The target is the ribosomal N-acetyltransferase YdaF from Chryseobacterium.

Target sequence: MLLTFCFDTLKTNRVQLKTKDNNFRSRKAIEKIGGVFEGILRKDKVSSDGTTRNAAYYSILDDEWNNAKLTIEKLIREKQ

Starting minibinder: LPEVLFNKDGVIVEIDKNGTITVTVEDEDGDTVELTVTLLEPIEDPLELFVPKNPSILVRVVIDSKRRVRVEFFPFDADADDDN

Backbone model:
């Protein structure tokens, strides 16, 4: 039996992910799926109470995507 | 004028006129994780994106060539550390 694999093609050079810089749980989750830290953008947003928030940016590049997908599939399988 | 393709269960998927897809996922604390990608070519095969919702839930977003969106939630454990 042939398994024809998914042809989900990322038609881009990169994917960006971001979250608040102090959201360490989400930052760890982004890293776990293959996100590579790029930096902190200072004062990226202003909250409704007037406080400013920084953003942590991550990326996954087009040549990294196949490995990132394999890692994600393994993580999902391990929790089933 | 961004077009909203999906807005359900704390997941928003949008596409703008430049082909930029934004997926915004709200976590349990009300913060967001935002994924952004700009497509170089139209979608031919279904596009698959993964965005963590929180340390225990991963969101899979599939967008087909007709801009129909399917969203799935998978358990995973970003805090689990399997290395010894």
């Amino acid at each position: 039996m042939l398994l024809t694999f998914c042809f989900d093609t990322l038609k881009t050079n990169r994917v960006q992910l971001k979250t608040k810089d102090n959201n360490f749980r989400s930052r760890k989750a982004i890293e776990k799926i293959g996100g590579v830290f790029e930096g902190i953008l200072r004062k990226d947003k202003v909250s409704s109470d007037g406080t400013t928030r920084n953003a942590a940016y991550y990326s996954i590049l087009d040549d990294e995507w196949n490995n990132a997908k394999l890692t994600i599939e393994k993580l999902i399988r391990e929790k089933q | 004028l961004p077009e909203v393709l999906f807005n359900k269960d704390g997941v928003i998927v949008e596409i703008d006129k430049n082909g930029t897809i934004t997926v915004t996922v709200e976590d349990e604390d009300g913060d967001t994780v935002e994924l952004t990608v700009t497509l170089l070519e139209p979608i031919e095969d279904p596009l698959e994106l993964f965005v963590p919702k929180n340390p225990s839930i991963l969101v899979r977003v599939v967008i087909d060539s007709k801009r129909r969106v399917r969203v799935e939630f998978f358990p995973f454990d970003a805090d689990a550390d399997d290395d010894n």

Every structure and binding effect described here is a computational prediction, and none is a laboratory measurement.

Q: Assuming the V33Y/P46S/P55D variant were built, would it bind the target better than the starting design?

A: Probably not; it is predicted to fall far short, so the starting design remains the parent sequence. Binder V33 sits on strand 4, against target I30. The larger tyrosine meets target T19 and S26 instead, hydrogen bonding to S26. In the binder's loops, D55 adds a salt bridge to target R25 and S46 loses a faint contact. Meanwhile, the backbone hydrogen bonds from binder T32 to target T19 and binder L40 to target K11 disappear. The bulky ring may displace the strand, though it is not tested alone.

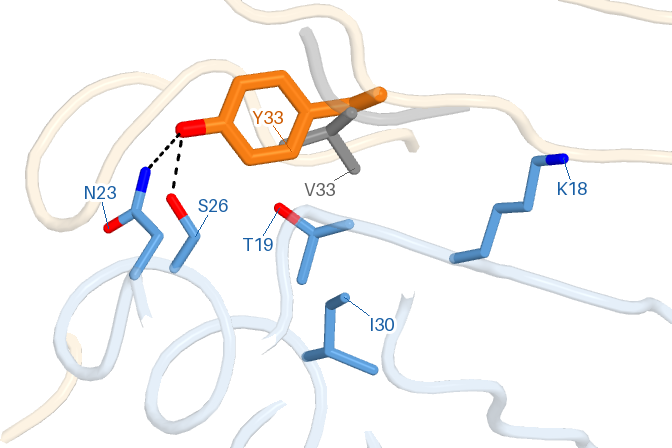
V33Y near target K18, T19, N23, S26 and I30, with the old side chain gray, the new one orange and target residues blue. Throughout, dashed lines are the polar contacts of just the one model drawn; the text goes by what most predictions agree on, which may be fewer bonds.

Q: After F50T/P55K/F74I/P75A, does the binder hold the target more or less tightly?

A: Apparently neither; predicted binding is about the same, and the parent sequence stays. On binder strand 5, threonine gives up the phenylalanine's contacts with target W65 and I72 and only grazes target L2 and I33. Binder K55, I74 and A75 keep their respective target partners, R25, I76 and K79. A new salt bridge from binder E28 to target R25 might offset the lost ring.

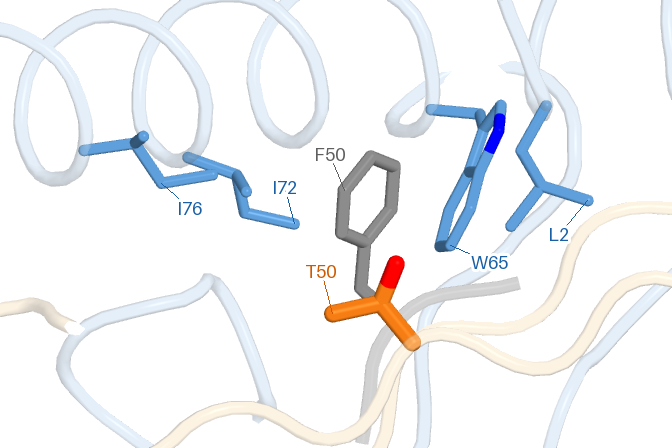
F50T with target L2, W65, I72 and I76.

Q: How does D29N alter the way the binder recognises the target?

A: Predicted recognition is essentially unchanged, and the mutation is not kept. It removes a negative charge from a binder loop, where neither side chain makes lasting contact with the target. Neighbouring binder E28 gains a salt bridge to target R25, without evident benefit.

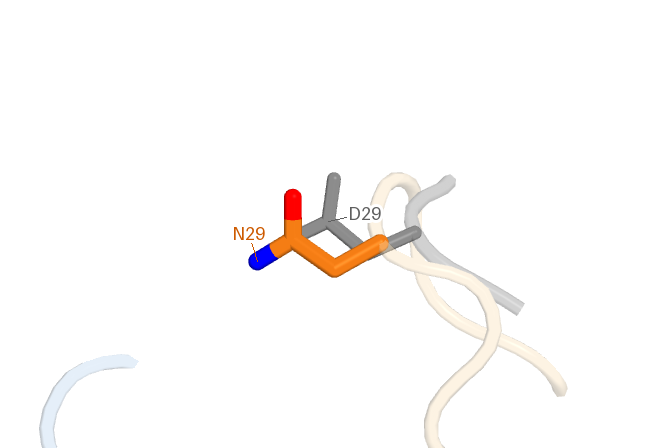
D29N, with no target residue close enough to be drawn.

Q: Does L1G compromise binding?

A: It doesn't; it is predicted to strengthen binding, and this variant becomes the parent sequence. Neither leucine nor glycine at the binder's N-terminus engages the target, and binder D31 actually stops packing against target K20. The contacts don't explain the gain.

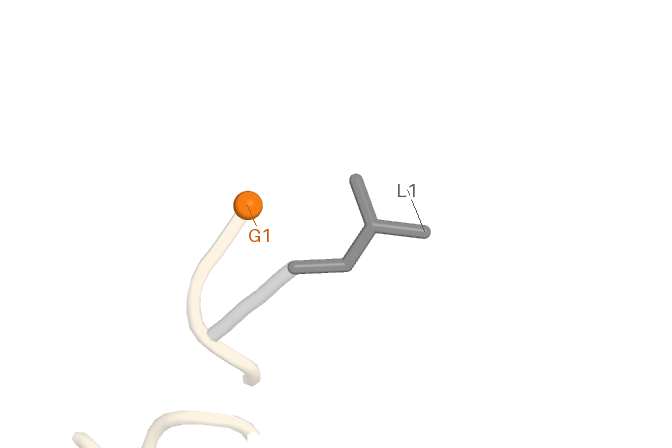
L1G, with no target residue near enough to appear.

Q: What does P46N/F50Y/A78V/D83E do to affinity for the target?

A: It leaves predicted affinity about where it was, so the parent sequence stands. Binder Y50 preserves the aromatic contacts with target W65 and I72 and also reaches target K69. In a binder loop, the larger V78 adds target K28 to its existing partner, A29. Binder N46 only brushes the target, and E83 stays clear of it. Touching more residues does not necessarily help.

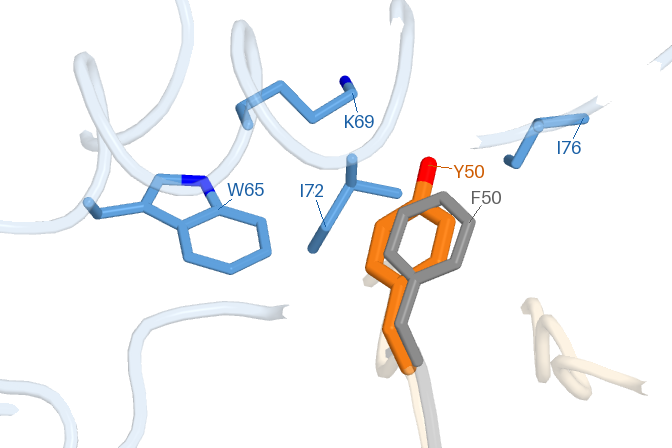
F50Y beside target W65, K69, I72 and I76.

Q: If the L35M variant were built, would it outbind the parent sequence?

A: Probably not; the two are predicted to be even, and leucine stays. From binder strand 4, both side chains rest against target V15 and L17. Methionine is similarly sized and hydrophobic, which likely lets it do the same job on this nonpolar patch.

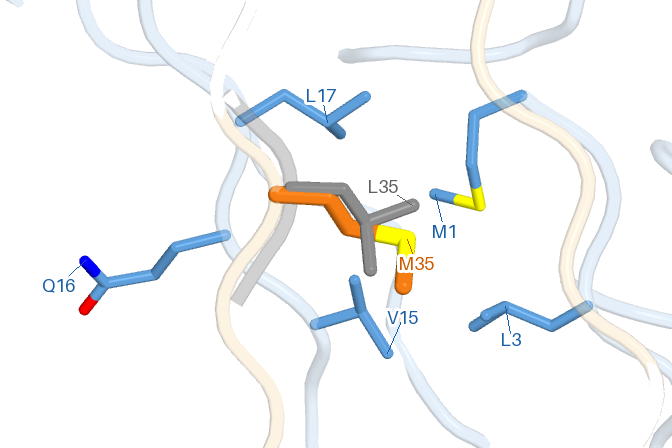
L35M with target M1, L3, V15, Q16 and L17.

Q: After E34D/E48Y/P52L/A78E, is binding stronger or weaker?

A: Much weaker, the prediction suggests, and the variant is dropped. It cannot be placed reliably on the target, so only the old contacts are known. Binder E34 pairs its backbone with target K18 and forms a salt bridge to it, while binder E48 bridges to target K69. Binder P52 nestles against target A29, I30 and I33, and binder A78 also meets A29. Shortening an acid, removing another, or adding bulk or charge beside the target helix could each hurt, but their effects can't be separated.

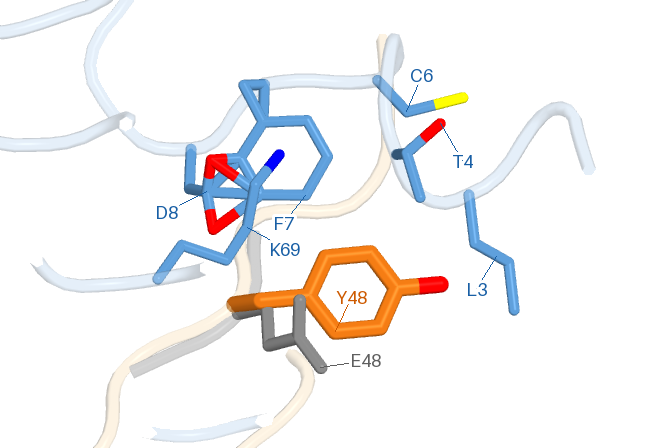
E48Y with target L3, T4, C6, F7, D8 and K69.

Q: How does G19D/V37A/P55S change recognition of the target?

A: Recognition improves in the prediction, making this the new parent sequence. On binder strand 4, A37 keeps target T12 but loses V15. In the loop, binder S55 only skims target R25 and A29, where proline lay against R25. Binder D19, on strand 3, makes no lasting contact, and binder L47 loses target C6. Smaller side chains might let the binder settle more comfortably, but the contacts offer no clear explanation.

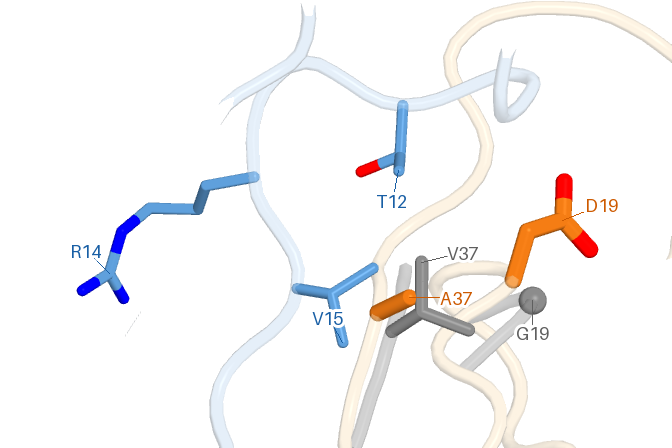
V37A and G19D, with target T12, R14 and V15.

Q: Is binding compromised by K53E?

A: No, predicted binding is intact, though no better, and the parent sequence is retained. The lysine on binder strand 5 has only a glancing contact with target S26, and glutamate makes no persistent contact. With so little at stake, reversing the charge seems to matter little.

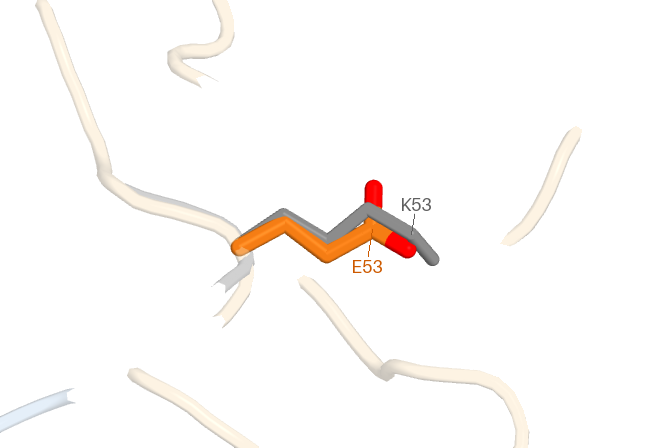
K53E, with no target residue in drawing range.

Q: What effect does P75V have on affinity?

A: Predicted affinity hardly moves, and the mutation is left behind. On binder strand 7, valine lies against target K79 as proline did, plausibly along the lysine's nonpolar stem. Elsewhere, binder L47, E48 and L58 pick up target C6, L3 and I72, respectively. Binder A37 loses target T12, and E48 loses its salt bridge to target K69, suggesting that this bridge is dispensable.

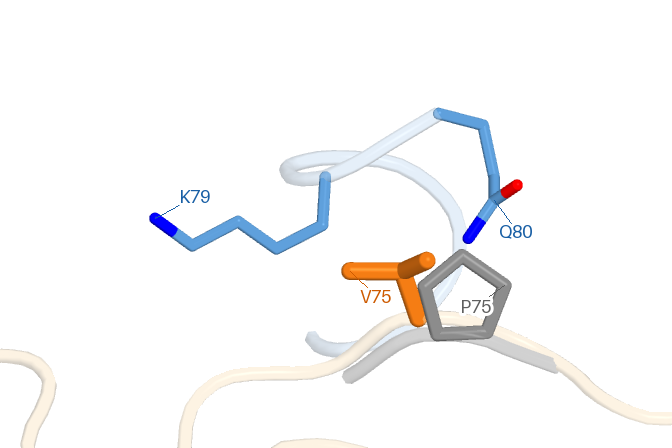
P75V beside target K79 and Q80.

Q: Would a V33M/E41D/P52A/F74M variant beat the parent sequence at binding?

A: Probably not; it is predicted to bind far less well and is discarded. Binder M33 keeps target I30 and extends to S26, while binder A52 keeps target A29 but loses I30. The shorter binder D41 scarcely reaches target K11, and M74 still meets target I76. Binder A37, L58 and F76 also lose target T12, I33 and A29, respectively. Binder positions 33 and 52 both face target I30, so enlarging one and trimming the other may spoil the fit along that helix.

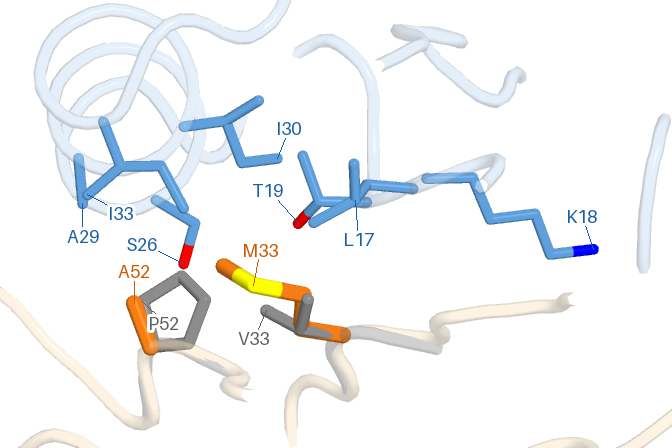
V33M and P52A with target L17, K18, T19, S26, A29, I30 and I33.

Q: After L40N/I57K/V62T, does the binder grip more or less firmly?

A: Apparently neither; the modelled binding is similar, and the parent sequence holds. In the binder loop after strand 4, asparagine loses leucine's packing with target K11, T12 and N13 but keeps the backbone hydrogen bond to K11. Binder K57 and T62, on strand 6, don't engage the target, while binder D27 gains a hydrogen bond to target N23.

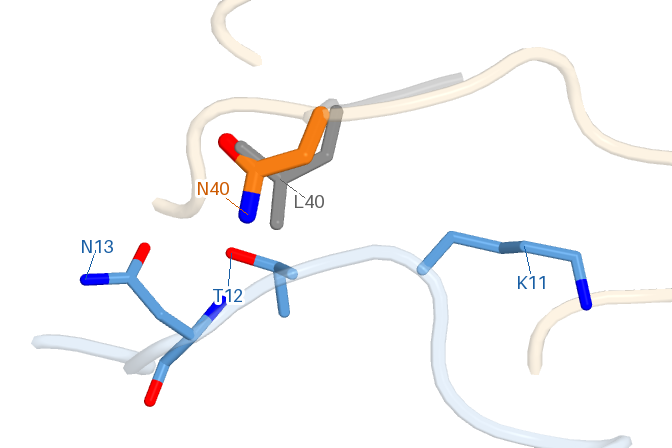
L40N with target K11, T12 and N13.

Q: How does L40E affect recognition?

A: Recognition is predicted to stay much the same, so leucine remains. Binder E40 keeps the backbone hydrogen bond and packing with target K11, but loses T12 and N13 and forms no salt bridge. Together with the asparagine variant, this suggests that the side chain matters little as long as the backbone stays paired.

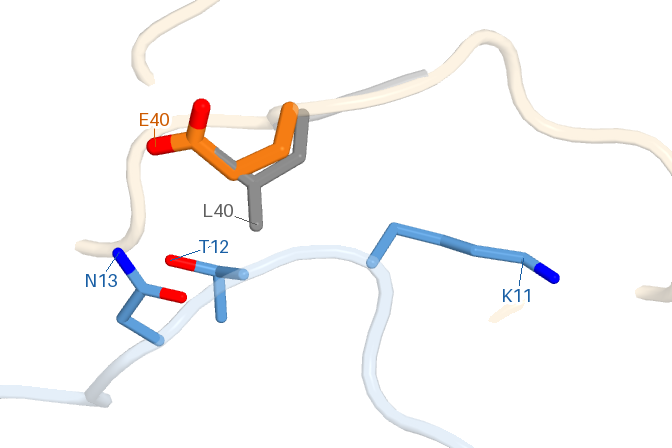
L40E next to target K11, T12 and N13.

Q: Does I12T/D29N/E44K/K53E compromise binding?

A: No, it strengthens predicted binding and takes over as the parent sequence. Binder E53 now makes a backbone hydrogen bond to target S26, and binder E48 gains contact with target F7. Binder N29 only brushes target R25, while binder T12 on strand 2 and K44 in a loop have no lasting target partners. D29N and K53E were each neutral alone in earlier backgrounds, so the gain may come from the other mutations or from the combination.

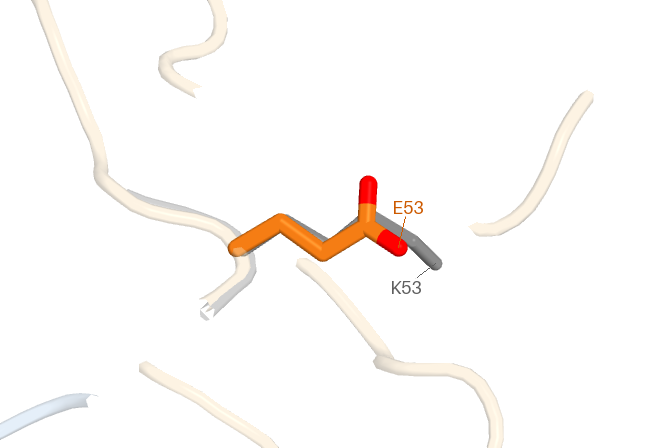
K53E, with no target residue close enough to be shown.

Q: What does T38S do to affinity?

A: It leaves computed affinity roughly unchanged and is not carried forward. Removing a methyl group on binder strand 4 preserves the backbone hydrogen bond to target T12, which may be this position's main job. Nearby, binder T36 loses a side-chain hydrogen bond with target Q16, and binder A37 and L40 lose target T12 and N13, at no apparent cost.

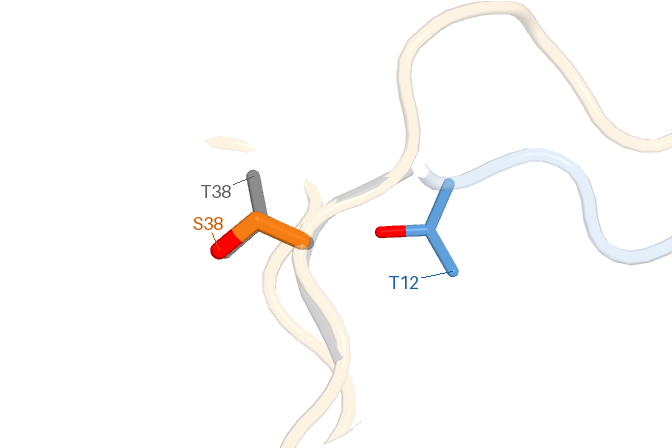
T38S beside target T12.

Q: Assuming P46F/S55G/F74V were made, would it bind better than the parent sequence?

A: Probably not; it is predicted to fall short and is set aside. Despite its large ring, binder F46 only skims target C6 and F7, as proline did. Binder G55 loosens the contact with target R25, and V74 still meets target I76. Binder E48 loses target F7, and binder L58 loses target I33. A more flexible loop or thinner hydrophobic packing could be responsible.

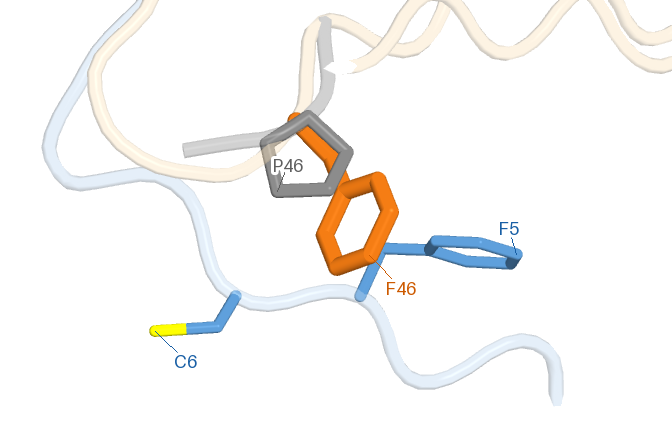
P46F with target F5 and C6.

Q: After D45P/P46E/E48P, does the binder bind more or less avidly?

A: Less avidly, according to the prediction, so the parent sequence is kept. Binder P45 loses light contacts with target C6, F7 and K11, and E46 only grazes target F7. Binder P48 gives up F7 for a faint touch on target W65, while binder L40 stops packing against target K11. Proline lacks a backbone NH and often disrupts sheets, so it may distort binder strand 5.

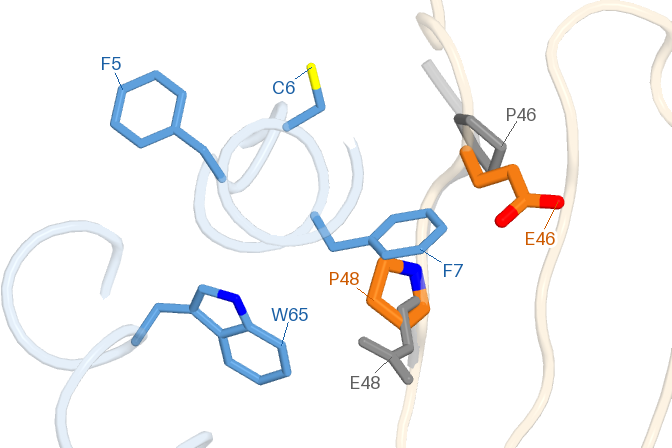
E48P and P46E with target F5, C6, F7 and W65.

Q: How does F76I alter the binder's recognition of the target?

A: Predicted recognition is about the same, and phenylalanine stays. In this binder loop, isoleucine keeps target L75 and trades target A29 for target I76. Binder A78 gains target K32, while binder E48 loses target F7. A hydrophobic side chain seems sufficient here, even without a ring.

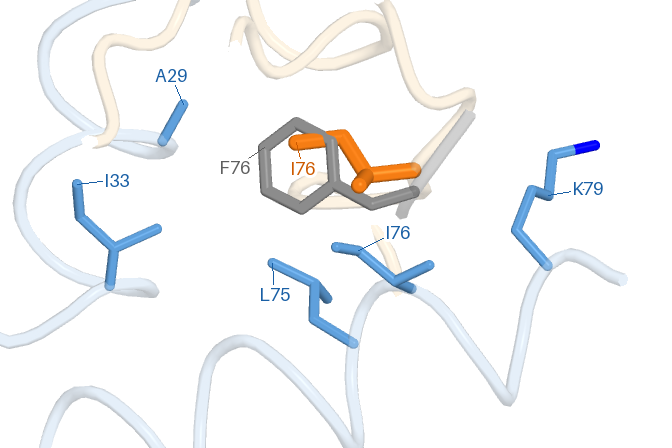
F76I among target A29, I33, L75, I76 and K79.

Q: Is binding compromised by L35I/E48M/F76Y/A78H?

A: Yes, predicted binding is badly compromised, and the parent sequence stays. Binder I35 keeps target L17 but loses V15, which leucine and methionine both reach. Binder M48 shifts from target F7 to C6, and Y76 keeps target L75 but loses A29. The bulkier binder H78 leaves target K28 and A29 and just grazes K32. Binder T36 loses its side-chain hydrogen bond with target Q16, and binder S55 and L58 lose target R25 and I33. The fit seems to loosen broadly, with no single mutation shown to be the cause.

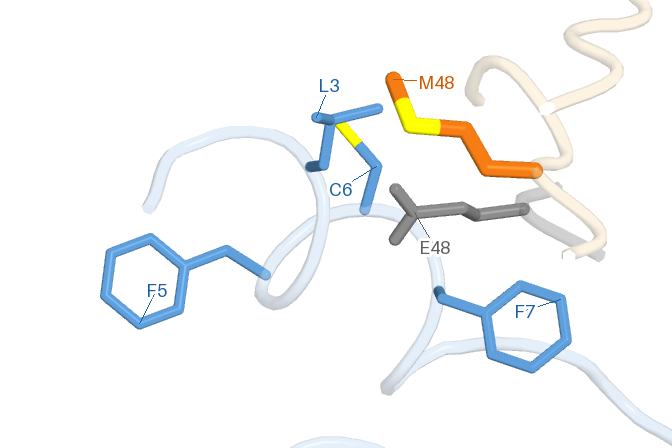
E48M with target L3, F5, C6 and F7.

The best design overall carries L1G/I12T/G19D/D29N/V37A/E44K/K53E/P55S. It is predicted to bind far better than the starting design, with a confidently modelled interface.

Final sequence: GPEVLFNKDGVTVEIDKNDTITVTVEDENGDTVELTATLLEPIKDPLELFVPENSSILVRVVIDSKRRVRVEFFPFDADADDDN

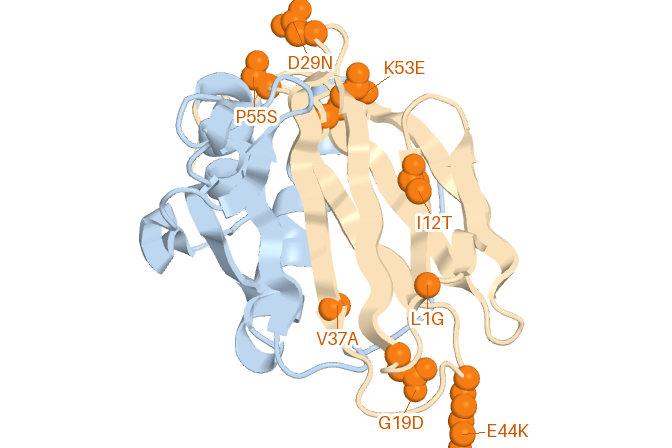
The final complex, with the target pale blue, the binder pale orange and side chains that differ from the start as orange spheres.

The predictions favor a binder that lays a strand alongside the target's own. Binder T32, E34, T36, T38 and L40 make backbone hydrogen bonds with target T19, K18, Q16, T12 and K11, respectively. Side chains can vary at 38 and 40 while those bonds persist. The nonpolar positions look more selective: valine at 33 against target I30, leucine or methionine at 35 against target V15 and L17, and alanine or valine at 37.

Against the target's helices, the predictions favor compact hydrophobic packing. Binder P52 meets target A29, I30 and I33, and binder L58 meets target I33 and I76. The contact between L58 and I33 vanishes in several weaker variants. Phenylalanine or isoleucine suits binder positions 74 and 76, and alanine or valine suits 78, while 50 and 75 accept varied side chains. Around the rim, binder acids pair with target K18, K20, R25, K28, K32 and K74, although adding a salt bridge does not reliably help.

The changes to be wary of are larger residues at binder position 33, replacement of P52 or E48, isoleucine at 35, glycine at 55, and glutamate or histidine at 78. Each appears only in combination with other mutations, so these are cautions inferred from groups. The predicted gains come from keeping the strand pairing and helix packing while changing mostly peripheral residues, often for reasons the contacts do not reveal.